# Fitting a nanobody to a Piponevirus coat protein

The surface this nanobody covers on the Piponevirus coat protein combines a short helix, neighbouring loops and several strands, with hydrophobic side chains lying among charged ones.

Target sequence: MTISVNDGKVTPQAHVFSQDREQNGSQSALFVNRVGTAGPMGWETIEESVTLAKNAGGDHVRRSVLKVPKIGTKDGAPYVIGSVRYFLTRASSQGCSSEDDLADADAIAANWLANVTVKPLSKKLAPIVG

Starting nanobody: QVQLQESGGGLVQAGGSLRLSCAASGRTFIIDVMGWFRQAPGKEREFVAAIFWSSGGTNYADSVKGRFTISRDNAKNTVYLQMNSLKPEDTAVYYCAAFQLLPYEGWEAYWGQGTQVTVSS

Structure prediction before any mutation:
């Protein structure tokens, strides 16, 4: 499976994530955008997993983890300066896990991040002020 | 904690072949990707090839596509680089690398000590 998403540049660029593996038990599904010249340490990753509630009082949990590394050079070799990481966790009660319930929550979360008021504020390293 | 031991380097004439091996050892660690890099004198270390440990998916630098093949033996925690049609510009120290995708931090790299490959004309 291959999934393309645009970045937030003025002229959006596509980041194309190809699936390396499906979820297998506790091992997440892994999607990789193999970009840059630094090899694996420079690749962007998205990990996806679903864990169903084990007991009547528990939640169904979906986790999506995006990691966008930034690469530098030290002593002629590439190294990871750091990364921006997004951990998206959706926990739903067993009584609130219809497709409509999940779709509505996902849409609100996505629209919050893309909101014309929120987006310019969140890119700053400052809290939101009214 | 991860130890990487390369072997198989040496001197070879242009057009020849070499096979590099790298055995990974260490207690209780997970390798997501293994690969090879190389560094010629006066140049930066460059990516050569990588293989995903579980899926076997591969990726190659353009300069080696069609000539080099990366493979793995999961039972031995060993990665191989078959280098065919060698050219003088392939002369370099070849480094084995292992990469772990950490749950929070992202990629972490572990490096071997390197093995010299010299291709004479």
């Amino acid at each position: 499976m291959t999934i393309s998403v645009n970045d937030g540049k003025v002229t959006p660029q596509a980041h194309v994530f190809s699936q390396d593996r499906e979820q297998n038990g506790s091992q997440s599904a892994l999607f990789v955008n193999r970009v840059g010249t630094a090899g694996p340490m420079g690749w962007e990753t998205i990990e996806e997993s679903v864990t169903l509630a084990k007991n009547a009082g528990g939640d169904h949990v979906r986790r999506s983890v995006l990691k966008v590394p930034k690469i530098g050079t030290k002593d002629g070799a590439p190294y990871v300066i750091g990364s921006v990481r997004y951990f998206l966790t959706r926990a739903s009660s067993q009584g609130c896990s219809s497709e409509d319930d999940l779709a509505d929550a996902d849409a609100i979360a996505a629209n919050w991040l893309a909101n014309v008021t929120v987006k310019p504020l969140s890119k700053k390293l400052a809290p939101i002020v009214g | 904690q991860v130890q990487l031991q390369e072997s198989g380097g040496g001197l070879v004439q242009a057009g020849g072949s070499l096979r590099l091996s790298c055995a990974a050892s260490g207690r209780t660690f997970i390798i997501d990707v293994m690969g090879w890099f190389r560094q010629a004198p006066g140049k930066e270390r460059e990516f050569v090839a990588a293989i995903f440990w579980s899926s076997g998916g591969t990726n190659y630098a353009d300069s080696v596509k069609g000539r080099f093949t990366i493979s793995r033996d999961n039972a031995k925690n060993t990665v191989y680089l078959q280098m065919n049609s060698l050219k003088p510009e392939d002369t370099a120290v070849y480094y084995c690398a292992a990469f772990q995708l950490l749950p929070y931090e992202g990629w972490e790299a572990y490096w071997g000590q390197g093995t010299q490959v010299t291709v004479s004309s």

Structures and binding changes alike come from a computational model, and none is measured. Numbering is sequential along each chain rather than by an antibody convention. Every edit is in the nanobody, and each mutant is built on and compared with the incumbent, the best design so far.

## 1. S55N

What is the predicted binding outcome of S55N?

Result: Impaired binding. In CDR2, S55 rests against target D20 and hydrogen-bonds to it. Asparagine keeps a hydrogen bond and adds one to the D20 backbone, but loses the packing. Serine's compact fit may matter more than the added bond. The starting design remains the incumbent.

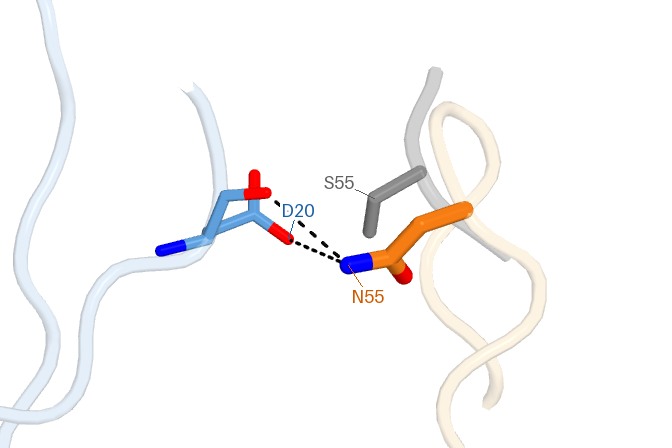
S55N beside target D20, with the old side chain gray, the new one orange and the target's residues blue. In every panel, a dashed line is a polar contact in that particular model; the text follows the consensus of the predictions, so the two can differ.

## 2. G57N/P103R/W107F

Does G57N/P103R/W107F damage predicted binding?

Result: It doesn't; binding improves. CDR2 position 57, previously without steady contact, now hydrogen-bonds to target D20, including its backbone. In CDR3, R103 keeps proline's backbone bond to target K67. F107 gives up tryptophan's contacts with target P40, W43 and T45, keeping M41 and reaching V80. Nearby, binder S54 gains a hydrogen bond to target R21, and binder L101 shifts from target T45 and E47 to P40.

The new polar bonds plausibly help, though no edit can be credited alone. All three carry forward.

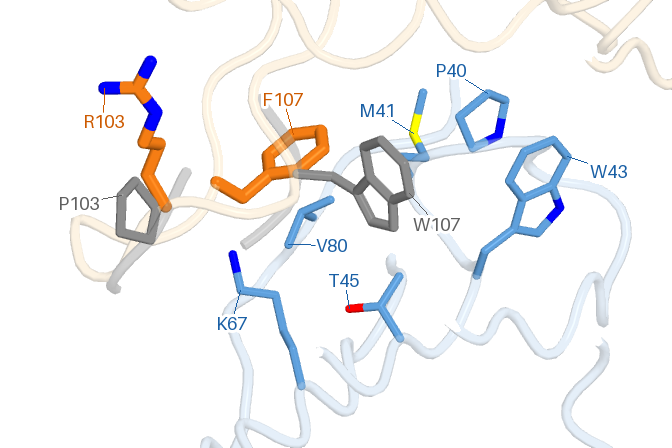
W107F and P103R with target P40, M41, W43, T45, K67 and V80.

## 3. G106E

Is the G106E mutant predicted to bind more strongly?

Result: No, it appears comparable. In CDR3, G106 makes a backbone hydrogen bond to target K67. Glutamate instead forms a salt bridge with target R85 and hydrogen bonds to S83, while binder E105 takes up a backbone bond to K67. The cost of stripping water from charged groups may offset these gains. The incumbent keeps G106.

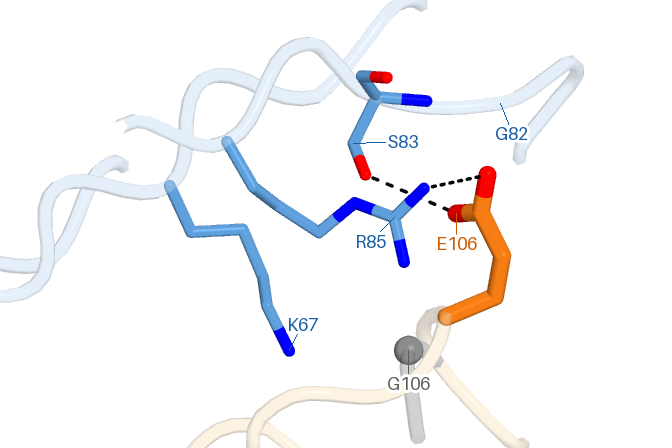
G106E with target K67, G82, S83 and R85.

## 4. A50V

How does A50V affect predicted binding?

Result: Binding is severely impaired. A50 in CDR2 lies against target P40, and with valine the model cannot place the nanobody reliably. A branched side chain probably needs more room than this spot offers. A50 stays.

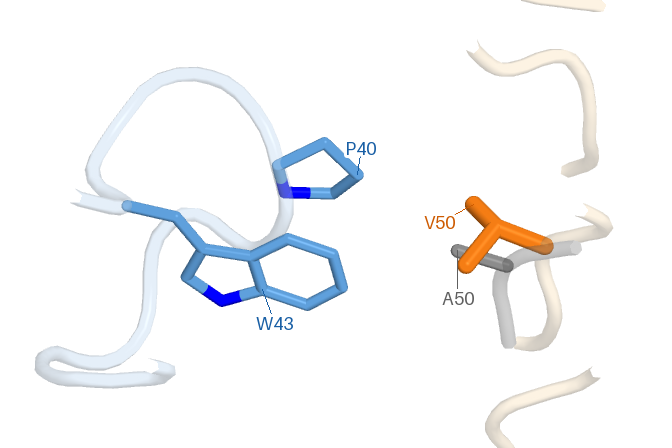
A50V with target P40 and W43.

## 5. S55A/Y104F/F107Y

Is S55A/Y104F/F107Y expected to harm binding?

Result: It is; binding suffers greatly, and no dependable complex emerges. S55A removes the hydroxyl that bonds to target D20. In CDR3, Y104F removes a hydroxyl from the ring touching target F87, while F107Y adds one beside target M41 and V80. The lost D20 bond is a plausible cause, but the edits cannot be separated. None is kept.

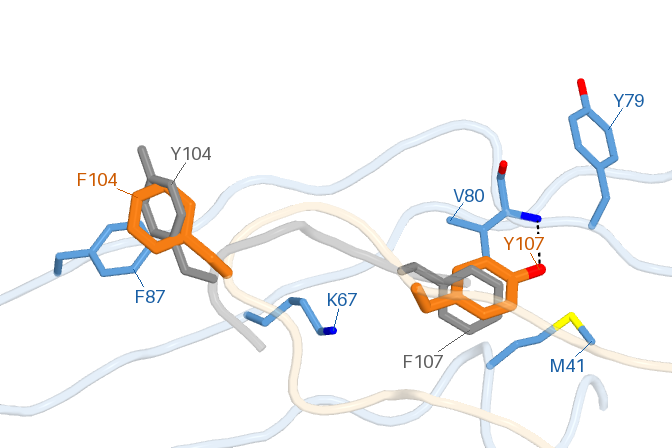
F107Y and Y104F with target M41, K67, Y79, V80 and F87.

## 6. F52I/F107Y/A109D

Is the F52I/F107Y/A109D mutant predicted to bind more strongly?

Result: Yes, it appears to. In CDR2, I52 keeps phenylalanine's contacts with target D20 and W43 but lets go of L30 and V32. Binder V33 and A50 now also reach target W43, perhaps because the smaller residue allows a closer fit. Y107 still meets target M41 and V80, and CDR3 position 109 has no steady contact before or after.

Credit cannot be divided, but tyrosine at 107 is evidently tolerated here, so it is unlikely to explain mutant 5 alone. All three edits join the incumbent.

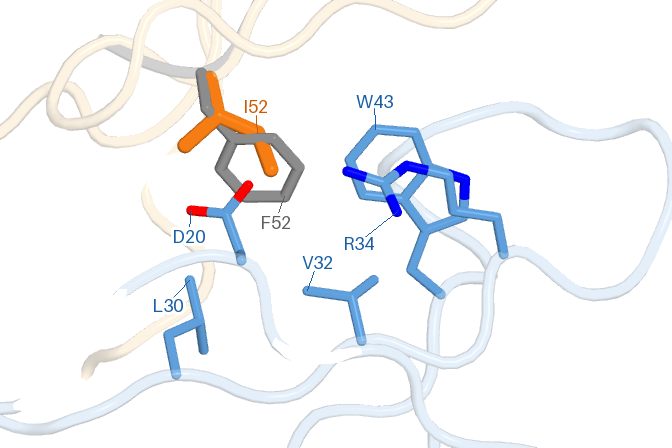
F52I with target D20, L30, V32, R34 and W43.

## 7. S55D/N57T/F99H

What is the predicted outcome of S55D/N57T/F99H?

Result: Greatly impaired binding, with no trustworthy placement on the target. S55D puts a negative charge beside target D20, N57T removes the amide that bonds to it, and F99H makes the CDR3 ring covering target P40 and M41 more polar. Any of these could be responsible. The incumbent stands.

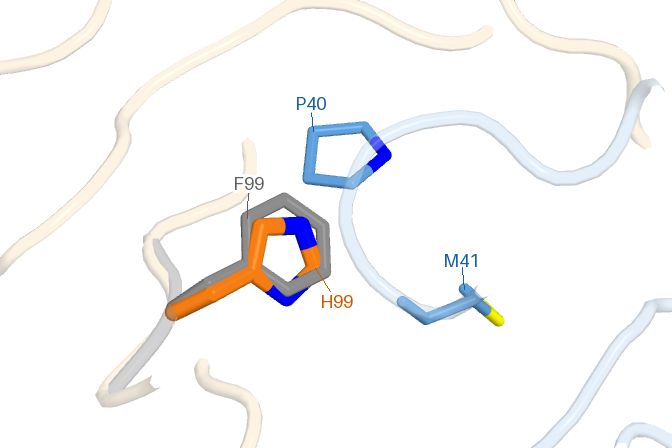
F99H, laid onto the incumbent's pose, with target P40 and M41.

## 8. N57Y/L101W/Y104I

Does N57Y/L101W/Y104I damage predicted binding?

Result: It does, severely. Y57 leans on target D20 without asparagine's hydrogen bonds. In CDR3, W101 keeps leucine's contacts with target P40 and K67, adding a bond to the P40 backbone and contact with W43 and T45. I104 preserves tyrosine's contacts with target R85 and F87. Binder V33 loses target W43.

The missing D20 bonds or tryptophan's bulk may outweigh the added contacts. All three edits are dropped.

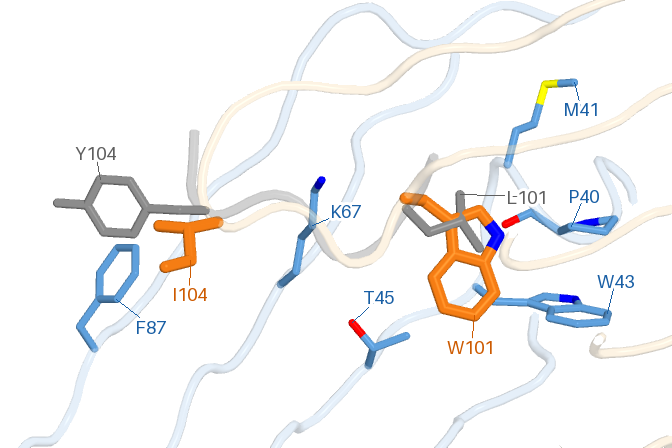
L101W and Y104I with target P40, M41, W43, T45, K67 and F87.

## 9. S54D/N57I/Y107D

Is the S54D/N57I/Y107D mutant predicted to bind more strongly?

Result: No, it appears far weaker, and its position on the target is uncertain. In CDR2, aspartate could in principle replace the bond from S54 to target R21, but it also brings negative charge near target D20. I57 has no polar side chain to offer D20, and D107 puts a charge where a ring covered target M41 and V80. With several possible mismatches, none is singled out. The incumbent holds.

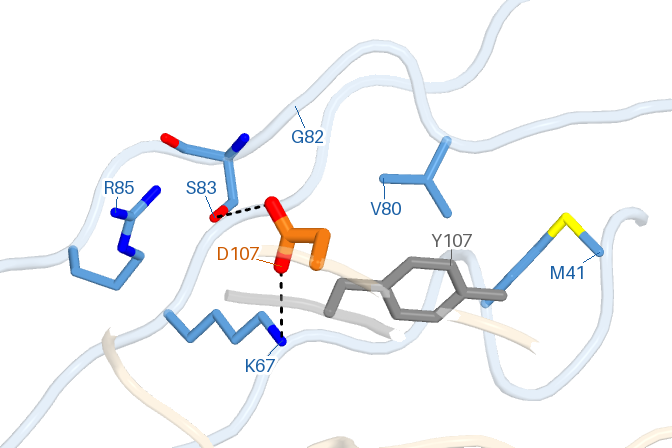
Y107D with target M41, K67, V80, G82, S83 and R85.

## 10. I52F/R103P/Y107W

What happens to predicted binding with I52F/R103P/Y107W?

Result: It is greatly impaired. These edits restore starting residues. F52 regains target L30, V32 and R34, while W107 trades target V80 for P40 and T45. P103, like the arginine it replaces, only grazes the target around K67. Binder V33 and A50 both lose target W43.

The larger rings touch more of the target themselves but may hold their neighbours away from it. The incumbent keeps I52, R103 and Y107.

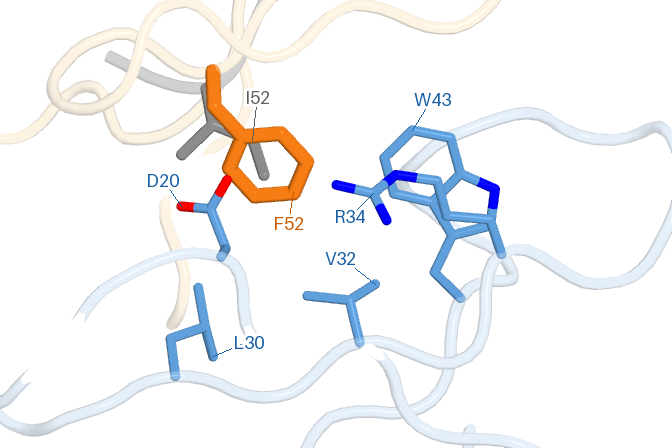
I52F with target D20, L30, V32, R34 and W43.

## 11. A50L/F99M/L102F

Is A50L/F99M/L102F expected to harm binding?

Result: It is; binding suffers badly, and the model settles on no reliable arrangement. A50L enlarges the residue facing target P40 and W43, F99M removes the ring over target P40 and M41, and L102F adds CDR3 bulk against target L30, T45 and E47. Crowding at position 50 would fit mutant 4, though the other edits may contribute. None carries forward.

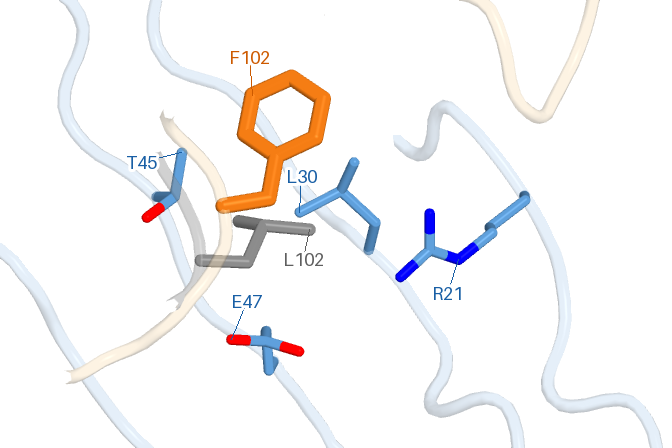
L102F with target R21, L30, T45 and E47.

## 12. L101M

Is the L101M mutant predicted to bind more strongly?

Result: Yes, it appears stronger. Methionine keeps leucine's contact with target P40 and its backbone bond to K67, and also reaches W43. Binder R103 regains its own backbone bond to target K67. A flexible, unbranched side chain probably extends to W43 without disturbing the loop. This gain belongs to a single edit, and M101 enters the incumbent.

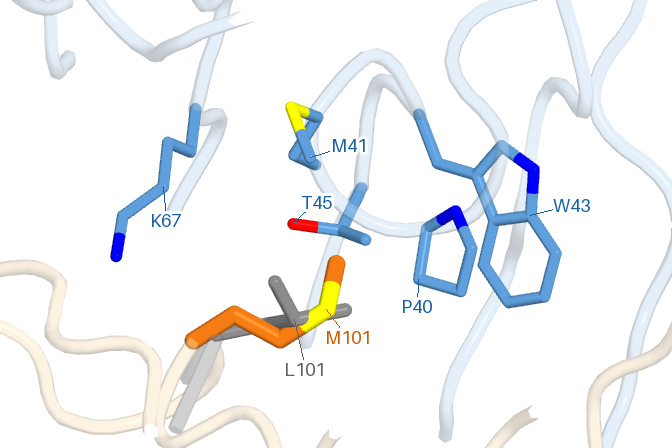
L101M with target P40, M41, W43, T45 and K67.

## 13. F99D

What is the predicted binding outcome of F99D?

Result: Severely impaired binding, with no credible docked structure. F99 covers target P40 and M41, whose nonpolar side chains offer a carboxylate nothing in exchange for its lost water. The position likely needs hydrophobic bulk, in keeping with mutant 7. F99 stays.

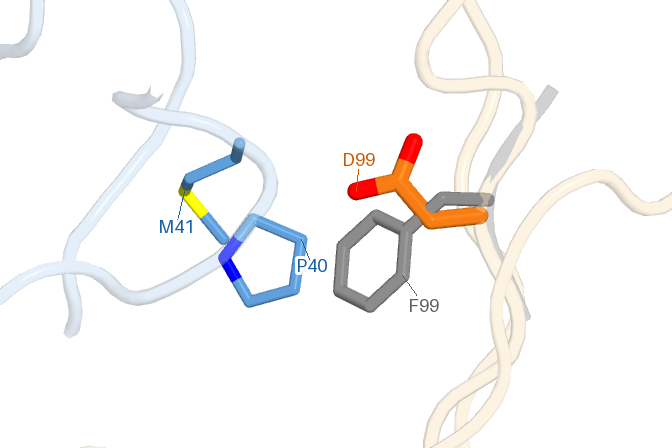
F99D with target P40 and M41.

## 14. N59G/F99V/Y104S

Does N59G/F99V/Y104S damage predicted binding?

Result: It does, by a wide margin. In CDR2, N59 lies against target R34 and W43, whereas glycine only brushes R34. V99 loses steady contact with target P40 and M41. S104 contacts target F87 and bonds to R85 through the backbone, where tyrosine had only faint contact. Binder V33 loses target W43, and framework W111 loses target M41.

Shrinking residues 59 and 99 probably leaves the hydrophobic patch poorly covered. The incumbent is retained.

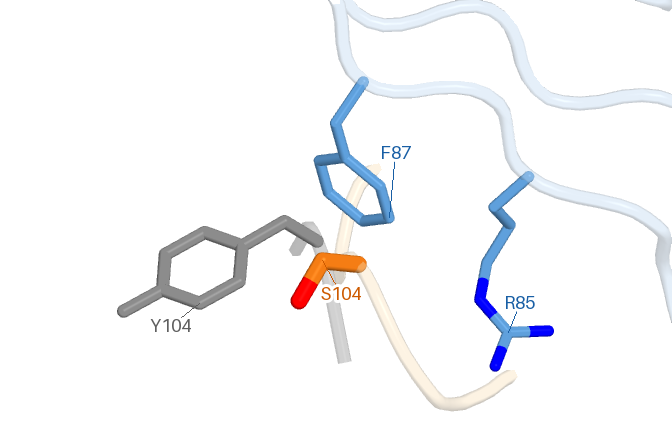
Y104S with target R85 and F87.

## 15. S54F/S55G/R103K

Is the S54F/S55G/R103K mutant predicted to bind more strongly?

Result: No, it appears much weaker. F54 gives up the hydrogen bond to target R21 and only skims R21 and Q27, while G55 loses target D20. K103 preserves the backbone bond to target K67. Binder Y104 gains target V65, but binder V33 loses target W43 and binder I52 loses target L30. The missing serine hydroxyls are the likeliest cause, and the edits are discarded.

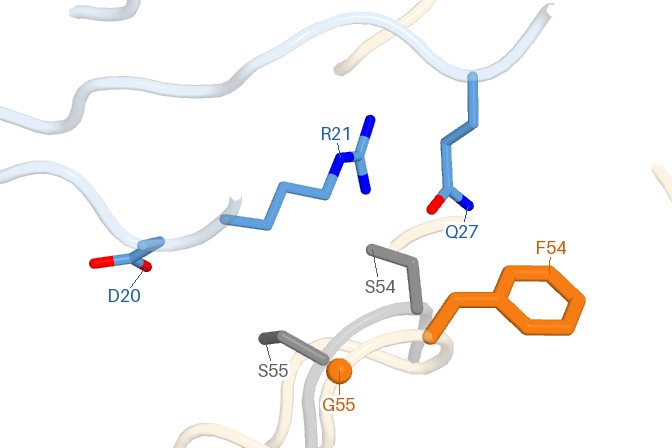
S54F and S55G with target D20, R21 and Q27.

## 16. S55N

How does S55N affect predicted binding in the current incumbent?

Result: Binding is greatly impaired, more so than in mutant 1. N55 now bonds only to the backbone of target D20, and binder N57 loses its own bond there, suggesting competition. Binder S54 also loses its bond to target R21, and binder I52 loses target L30. The larger side chain seems to unsettle CDR2, so S55 stays.

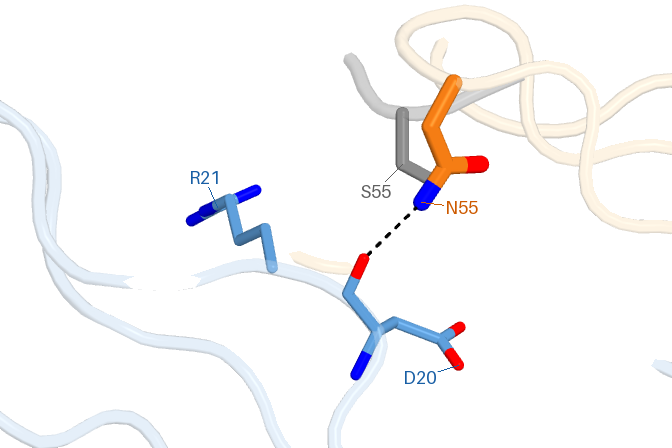
S55N with target D20 and R21.

## 17. M101Y

Is M101Y expected to harm binding?

Result: It is; binding suffers greatly. Tyrosine bonds to the backbone of target P40 and touches T45, but loses methionine's packing with P40 and W43 and the backbone bond to K67. A large, rigid ring seems to fit poorly here, consistent with mutant 8. M101 stays.

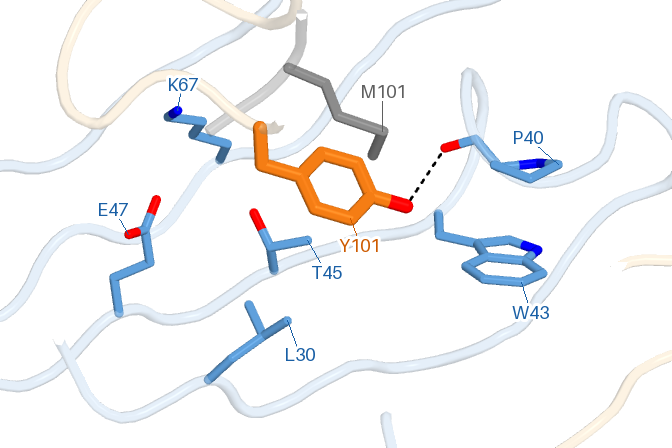
M101Y with target L30, P40, W43, T45, E47 and K67.

## What this target wants

The best design is mutant 12, carrying F52I/G57N/L101M/P103R/W107Y/A109D relative to the start. It is predicted to bind far better, with a confidently modelled interface.

Final nanobody: QVQLQESGGGLVQAGGSLRLSCAASGRTFIIDVMGWFRQAPGKEREFVAAIIWSSGNTNYADSVKGRFTISRDNAKNTVYLQMNSLKPEDTAVYYCAAFQMLRYEGYEDYWGQGTQVTVSS

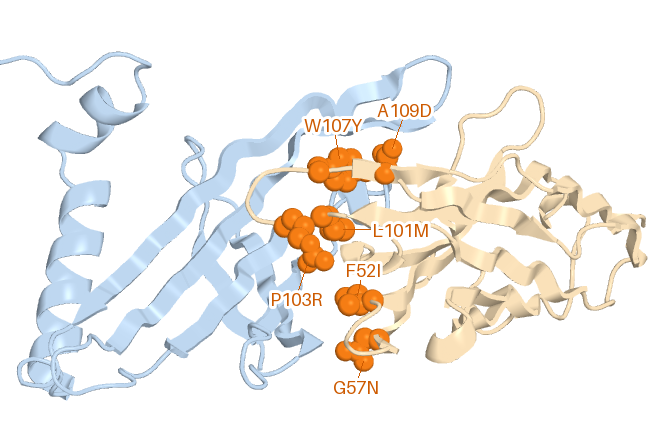
The final complex, with the target pale blue, the nanobody pale orange and side chains that differ from the start shown as orange spheres.

The predictions favor close hydrophobic cover over target P40, M41 and W43. On the binder, that means a small A50, an aromatic F99 and a flexible M101, the choices best supported by single edits. I52 and Y107 also suit this patch, though they were tested only in combinations. Binder V33, F37, F47, N59 and W111 complete the cover.

At target D20 and R21, the predictions favor compact, neutral hydrogen-bonding residues: binder S54, S55 and N57. Target K67 is held through the CDR3 backbone, and a salt bridge from binder position 106 to target R85 brings no clear gain.

The modelled outcomes argue against enlarging binder position 50, charging or shrinking 99, placing large rings at 101, or replacing serine at 55. On this surface, a contact that comes at a neighbour's expense tends to weaken predicted binding.